A minibinder against an Acinetobacter DUF1311 protein

A lone tyrosine sits among the lysines, glutamates, small polar residues and aliphatic side chains of a largely helical site on the target, a DUF1311 domain-containing protein from Acinetobacter. Facing it is a minibinder of 78 residues.

The target sequence is: MLFIFQYKSNRIKLNIFNYLLNMKKIGLSILLFLTGTSVYSESVYELAQVNCKKAATIASLAQTYRQLGIKASEATEKLMSVTVKMTNQDAREREEKQIFSIVQDAYTVSVYSDHSMKKQTISDFEERHYLECSQSFQNAIDNRNK

The starting binder sequence is: MEEAFKRFVEALRKFASMAENKEELEELIKEFEEKYKSGTLTKMDVLQVADAVAKEFPSKEEAKEFEKALGEFLKVFP

All structures and effects on binding are computed estimates, untested by experiment.

In the starting model, the binder's third helix lays Met44, Leu47 and Asp51 against the target, while its Lys43 hydrogen-bonds to the backbone of target Val82. Binder Lys55 and Glu56 form salt bridges with target Glu126 and Lys119. A short loop leads into the fourth helix, which runs past target Ile70, Tyr65, Lys78 and Ser81. Each step below alters the baseline, meaning the best design so far, and is compared with it. All substitutions are in the binder.

With aspartate in place of Gly71, in the fourth helix, predicted affinity is much lower. The glycine only grazes target Ser81, whereas the aspartate forms a salt bridge with target Lys78. Elsewhere, binder Met44 leaves target Lys53, binder Phe57 leaves target Leu68, and binder Lys60 loses its hydrogen bond to the backbone of target Gly69. The new ion pair seems to come at the expense of the wider fit.

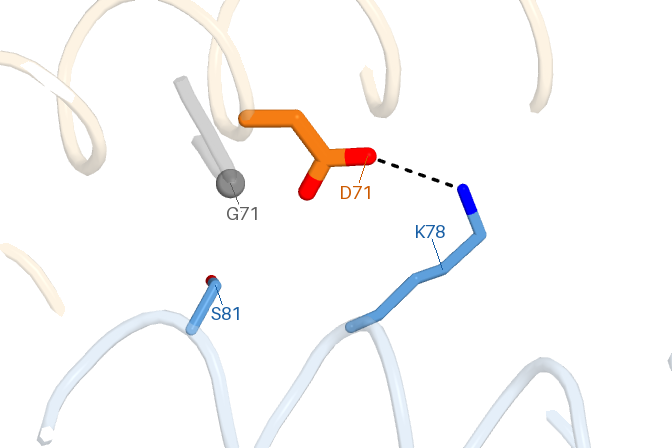
Aspartate (orange) in place of binder Gly71 (gray), with target Lys78 and Ser81 (blue). In every panel, a dashed line is a polar contact in that particular model; only those that persist from model to model count as bonds in the text.

Threonine in place of Glu56, together with glutamate in place of Phe57, brings a large predicted loss. In the baseline, these residues at the junction of the third helix and the loop supply the salt bridge to target Lys119 and a nonpolar contact with target Leu68. The variant cannot be placed reliably on the target, so its contacts are unknown. Removing either interaction could be responsible.

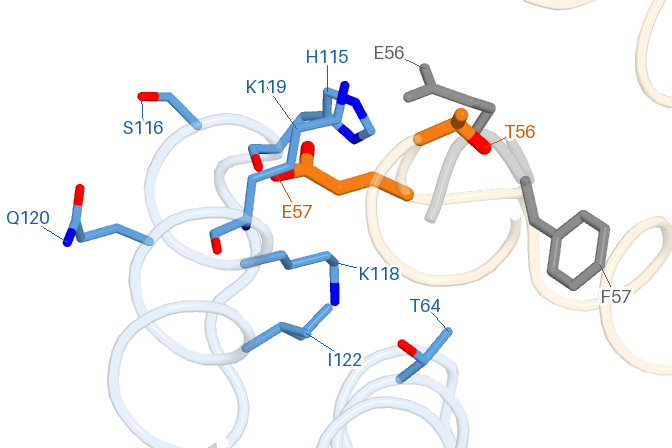
Threonine and glutamate in place of Glu56 and Phe57, laid onto the baseline pose, with target residues including Thr64, His115, Lys119 and Ile122.

A design with arginine in place of Pro58, in the same loop, is predicted to bind much better. The proline has no lasting contact with the target, but the arginine lies against target His115, plausibly extending the interface with its long side chain and flat guanidinium group. The gain comes although binder Lys60 loses its hydrogen bond to target Gly69. This design becomes the baseline.

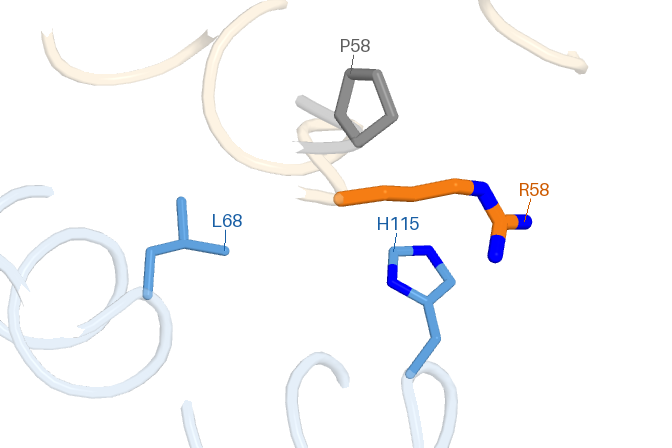
Arginine in place of Pro58, with target Leu68 and His115.

Glutamate in place of Asp51, in the third helix, ranks far lower. Both acids touch target Thr57 and Leu61, hydrogen-bond to target Ser60 and lie near the like charge of target Glu126. The main differences arise around them: binder Leu47 gains contacts, but the Lys43 hydrogen bond, the Lys55 salt bridge and the contact of Met44 with target Lys53 disappear. An extra methylene may be enough to unseat the helix.

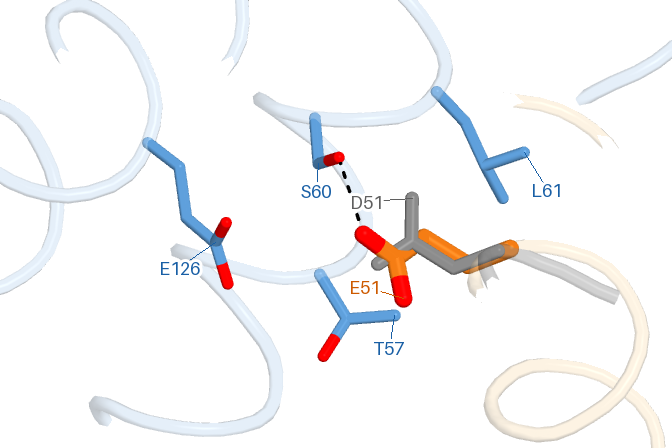
Glutamate in place of Asp51, with target Thr57, Ser60, Leu61 and Glu126.

The next step puts alanine in place of Glu67 and glutamate in place of Leu74, both in the fourth helix, and predicted affinity is much lower. Alanine keeps the contact with target Lys78 but no longer reaches target Tyr65. At binder position 74, packing against target Ser81 gives way to a hydrogen bond. Binder Lys60 regains its hydrogen bond to the target backbone, while Lys43 loses its own. Lost packing at either substituted position could explain the result.

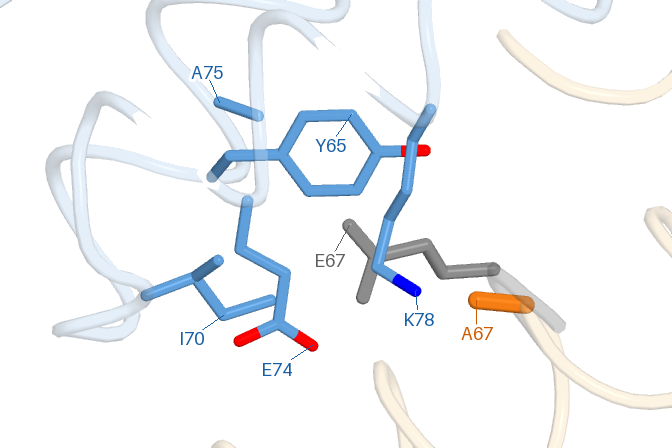
Alanine in place of Glu67, with target Tyr65, Ile70, Glu74 and Lys78.

Valine in place of Leu41, in the loop before the third helix, leaves predicted affinity about the same. Neither aliphatic side chain holds a steady contact with the target. Binder Leu74 picks up a contact with target Val82, to no evident benefit, and the baseline keeps Leu41.

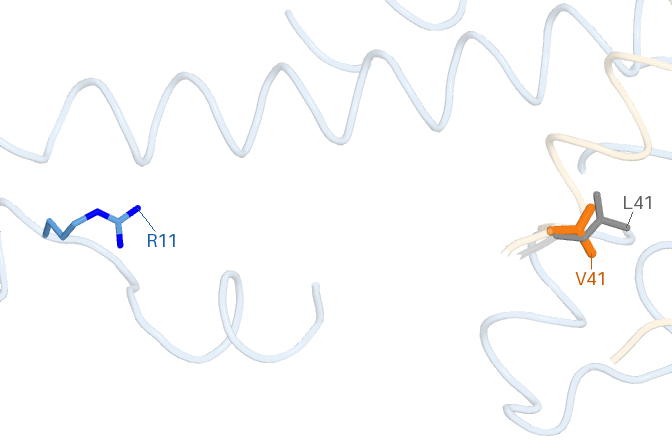
Valine in place of Leu41, with target Arg11.

Glutamine in place of Leu41, combined with leucine in place of Ser59, gives a large predicted loss. Position 41 still has no steady partner. In the other loop, Ser59 only brushes target Leu68, whereas leucine meets target Leu68, Lys118, Lys119 and Ile122. The binder shifts, making new contacts along its third helix but losing the Lys43 hydrogen bond and the contacts of Met44 with target Lys53 and of Asp51 with target Leu61. The added bulk may force a poorer pose, though the glutamine could also contribute.

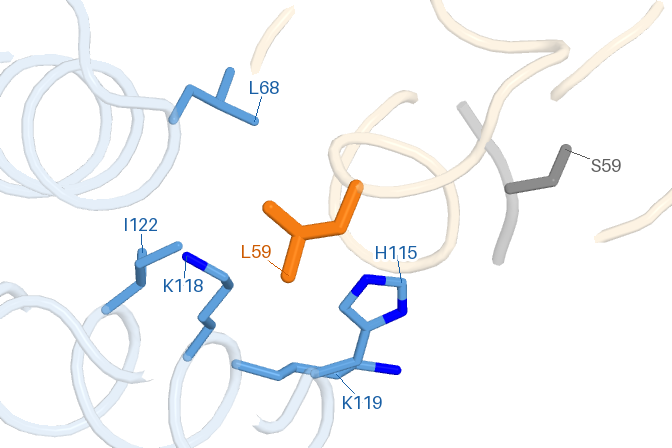
Leucine in place of Ser59, with the old binder laid onto the new pose, near target Leu68, Lys118, Lys119 and Ile122.

With asparagine in place of Asp51 and glutamate in place of Leu74, the design is predicted to bind much worse. Asparagine preserves the contacts with target Thr57, Ser60 and Leu61 and removes the like charge near target Glu126. The new glutamate, however, only skims target Ser81 and Val82. Binder Lys43 loses its hydrogen bond, and binder Lys64 its salt bridge to target Glu74. Both designs with an acid at binder position 74 fare poorly, suggesting that it needs a nonpolar group, although neither isolates that substitution.

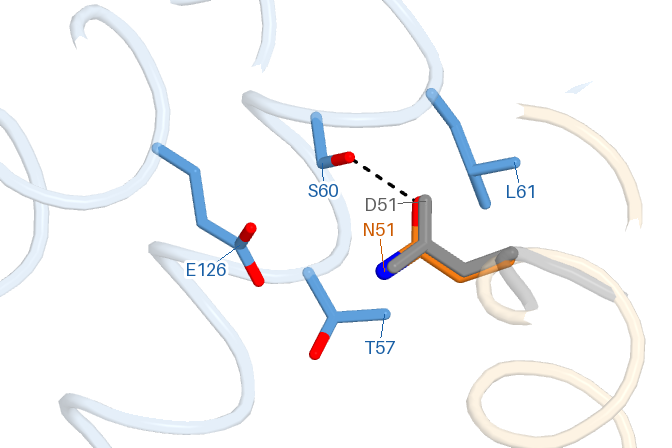
Asparagine in place of Asp51, with target Thr57, Ser60, Leu61 and Glu126.

Methionine in place of Lys68, in the fourth helix, ranks lower. Neither residue engages the target steadily, and the only change elsewhere is a new contact between binder Leu74 and target Val82. The contacts do not explain this predicted loss.

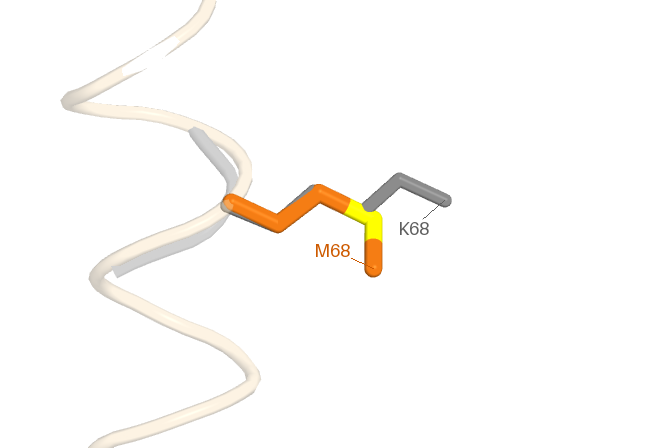
Methionine in place of Lys68, with the old binder laid onto the new pose.

Valine in place of Leu74 makes no appreciable difference to predicted affinity. The leucine rests on target Ser81, and the valine on neighboring Val82. Binder Lys55 gains a contact with target Ile122, while binder Lys43 loses its hydrogen bond. A smaller nonpolar side chain thus appears acceptable here, and losing that hydrogen bond need not be costly in itself. The baseline keeps Leu74.

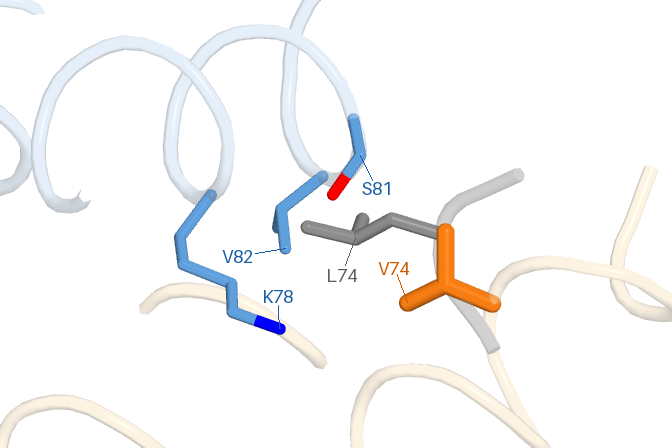
Valine in place of Leu74, with target Lys78, Ser81 and Val82.

For leucine in place of Arg58, predicted affinity is much lower. Leucine also touches target His115, and no other contact changes, so the contacts alone do not account for the difference. Since arginine outranks both proline and leucine, its length, charge or planar end group probably matters more than simply reaching the histidine.

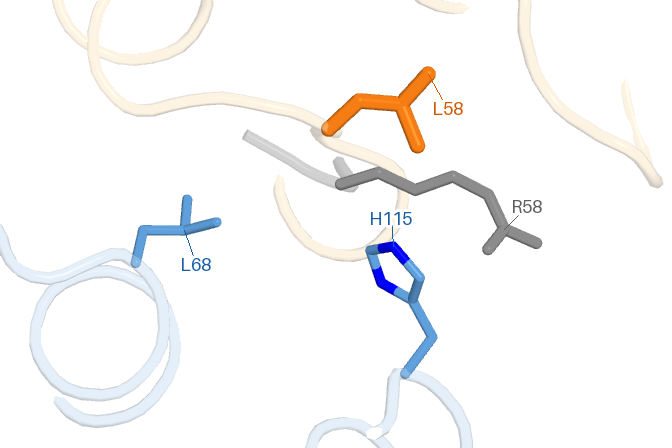
Leucine in place of Arg58, with target Leu68 and His115.

Leucine in place of Met44, in the third helix, and methionine in place of Leu70, in the fourth, together give a predicted gain. Leu44 lies against target Lys53 and Lys54, as the methionine did; the hydrocarbon stems of lysines can suit either side chain. Met70 lightly touches target Leu61 as well as Tyr65, which the leucine already grazed. New contacts join binder Leu47 to target Ile58, binder Leu74 to target Val82, and binder Lys75 to target Ser81. Both helices may sit more snugly, but neither substitution can be credited alone. Both join Arg58 in the baseline.

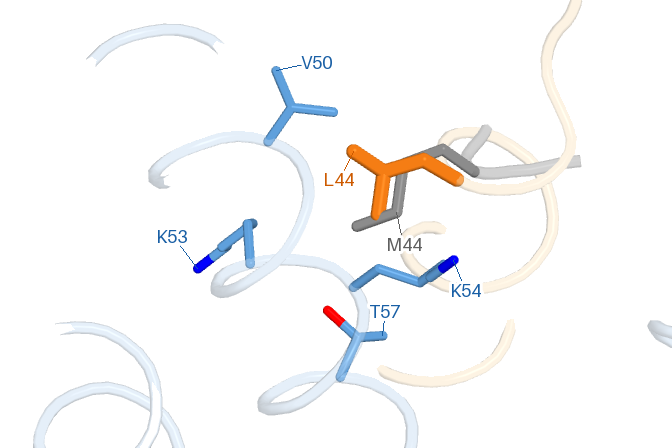
Leucine in place of Met44, with target Val50, Lys53, Lys54 and Thr57.

A design with aspartate in place of Lys68 and alanine in place of Gly71 ranks far lower. The original residues have little or no contact with the target, whereas both replacements engage target Lys78, aspartate through a salt bridge and alanine through its methyl group. Meanwhile binder Leu47, Ala63 and Glu67 lose their packing against target Ile58, Ile70 and Glu74, respectively. Once again, an ion pair with target Lys78 coincides with lost contacts elsewhere.

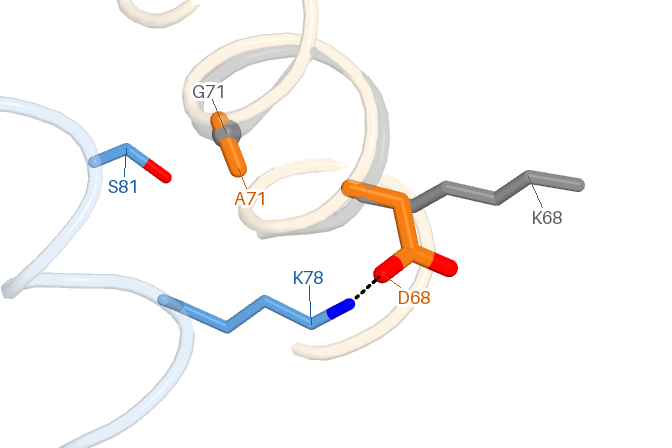
Aspartate and alanine in place of Lys68 and Gly71, with target Lys78 and Ser81.

When alanine in place of Gly71 is paired with valine in place of Ile29, predicted affinity is essentially unchanged. Position 29, in the binder's second helix, has no steady target contact with either side chain. The alanine again meets target Lys78, this time with the other contacts intact. A methyl group seems tolerable here, which points to Asp68 as the likelier cause of the preceding loss. Neither substitution is carried forward.

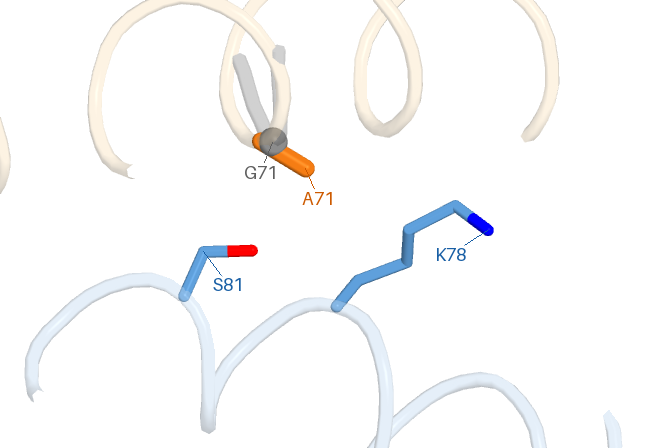
Alanine in place of Gly71, with target Lys78 and Ser81.

Valine in place of Leu44, along with lysine in place of Ala63, produces a large predicted loss. In the baseline, Leu44 meets target Lys53 and Lys54, and Ala63, in the fourth helix, sits against target Ile70. No dependable arrangement emerges for the variant complex. Valine is shorter and less suited to a helix, and lysine may crowd the isoleucine, but both explanations are conjecture.

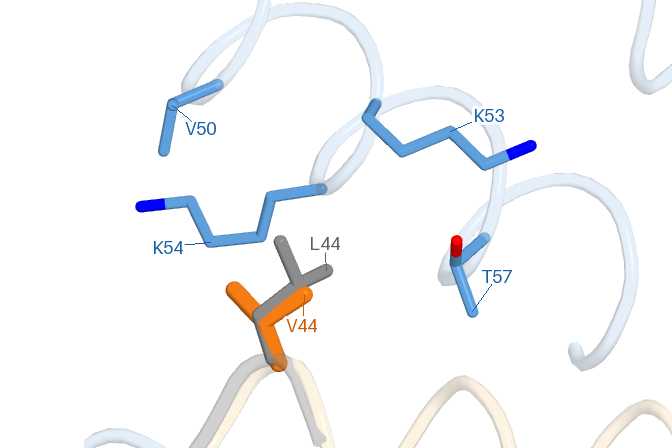
Valine in place of Leu44, laid onto the baseline pose, with target Val50, Lys53, Lys54 and Thr57.

Glycine in place of Ala50, in the third helix, ranks about level with the baseline. Both residues make only glancing contact with target Leu61. Binder Met70 settles against that leucine, while binder Leu47, Ala63 and Glu67 lose their packing against target Ile58, Ile70 and Glu74. These changes may offset one another or simply matter little. Ala50 stays.

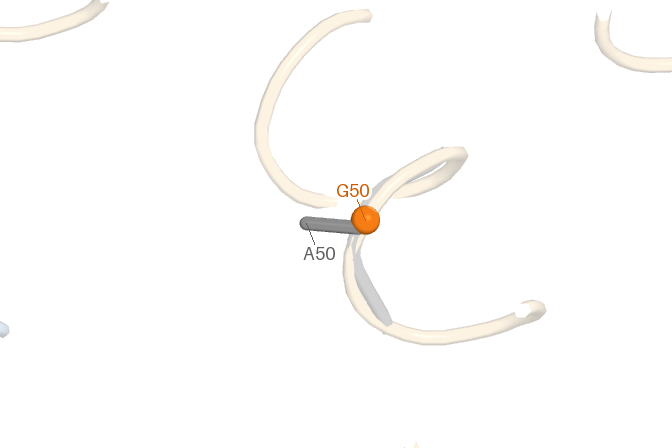
Glycine in place of Ala50 in the binder.

With aspartate in place of Glu20, in a binder loop, the design is predicted to bind about equally well. The charge is conserved, and neither acid has a steady partner on the target. Binder Lys75 loses contact with target Val84 at no clear cost, and the substitution is not kept.

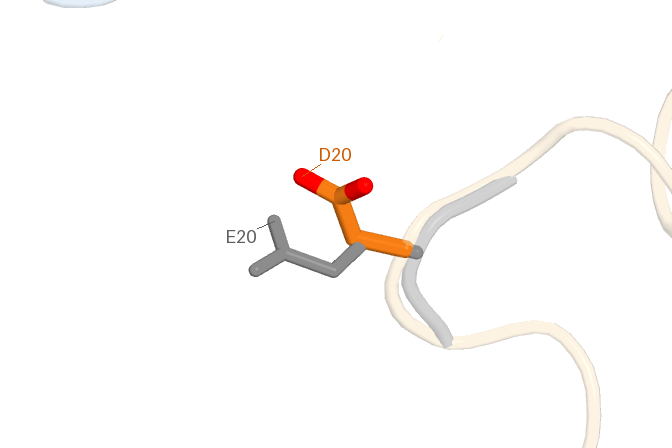
Aspartate in place of Glu20 in the binder.

The best design overall carries leucine in place of Met44, arginine in place of Pro58 and methionine in place of Leu70. It is predicted to bind much better than the starting design, and its interface is modeled with confidence.

Its sequence is: MEEAFKRFVEALRKFASMAENKEELEELIKEFEEKYKSGTLTKLDVLQVADAVAKEFRSKEEAKEFEKAMGEFLKVFP

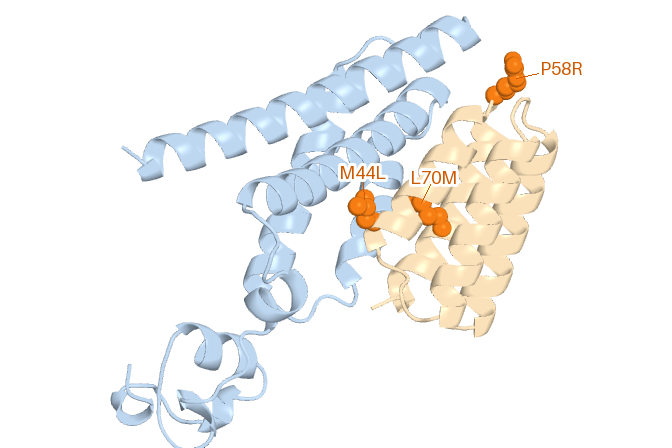
The whole final complex, with the target in pale blue, the binder in pale orange and the side chains that differ from the start as orange spheres.

Against this target, the predictions favor two closely fitted helices joined by a loop that makes contacts of its own. In the third helix, leucine at 44 lies against target Lys53 and Lys54, and leucine at 47 meets target Thr57, Ile58 and Val82. Position 51 hydrogen-bonds to target Ser60 and prefers aspartate to the longer glutamate, while binder Lys55 and Glu56 complement target Glu126 and Lys119. In the loop, Phe57 covers target Leu68, and arginine at 58, beside target His115, is the best-supported single choice.

In the fourth helix, the favored design has small Ala63 against target Ile70, Lys64 paired with target Glu74, and Glu67 reaching target Tyr65 and Lys78. The predictions also favor lysine at 68, glycine or alanine at 71, and leucine or valine at 74 near target Ser81 and Val82. Methionine at 70 and leucine at 44 are supported as a pair.

The predictions disfavor an acid at 71, glutamate at 51, methionine at 68, and proline or leucine at 58. Combined substitutions also warn, less conclusively, against acids at 57, 68 and 74, bulk at 59 or 63, and shorter side chains at 44, 56 or 67. An added salt bridge or hydrogen bond is no assurance of higher predicted affinity here, and each is best judged by what happens to the rest of the interface.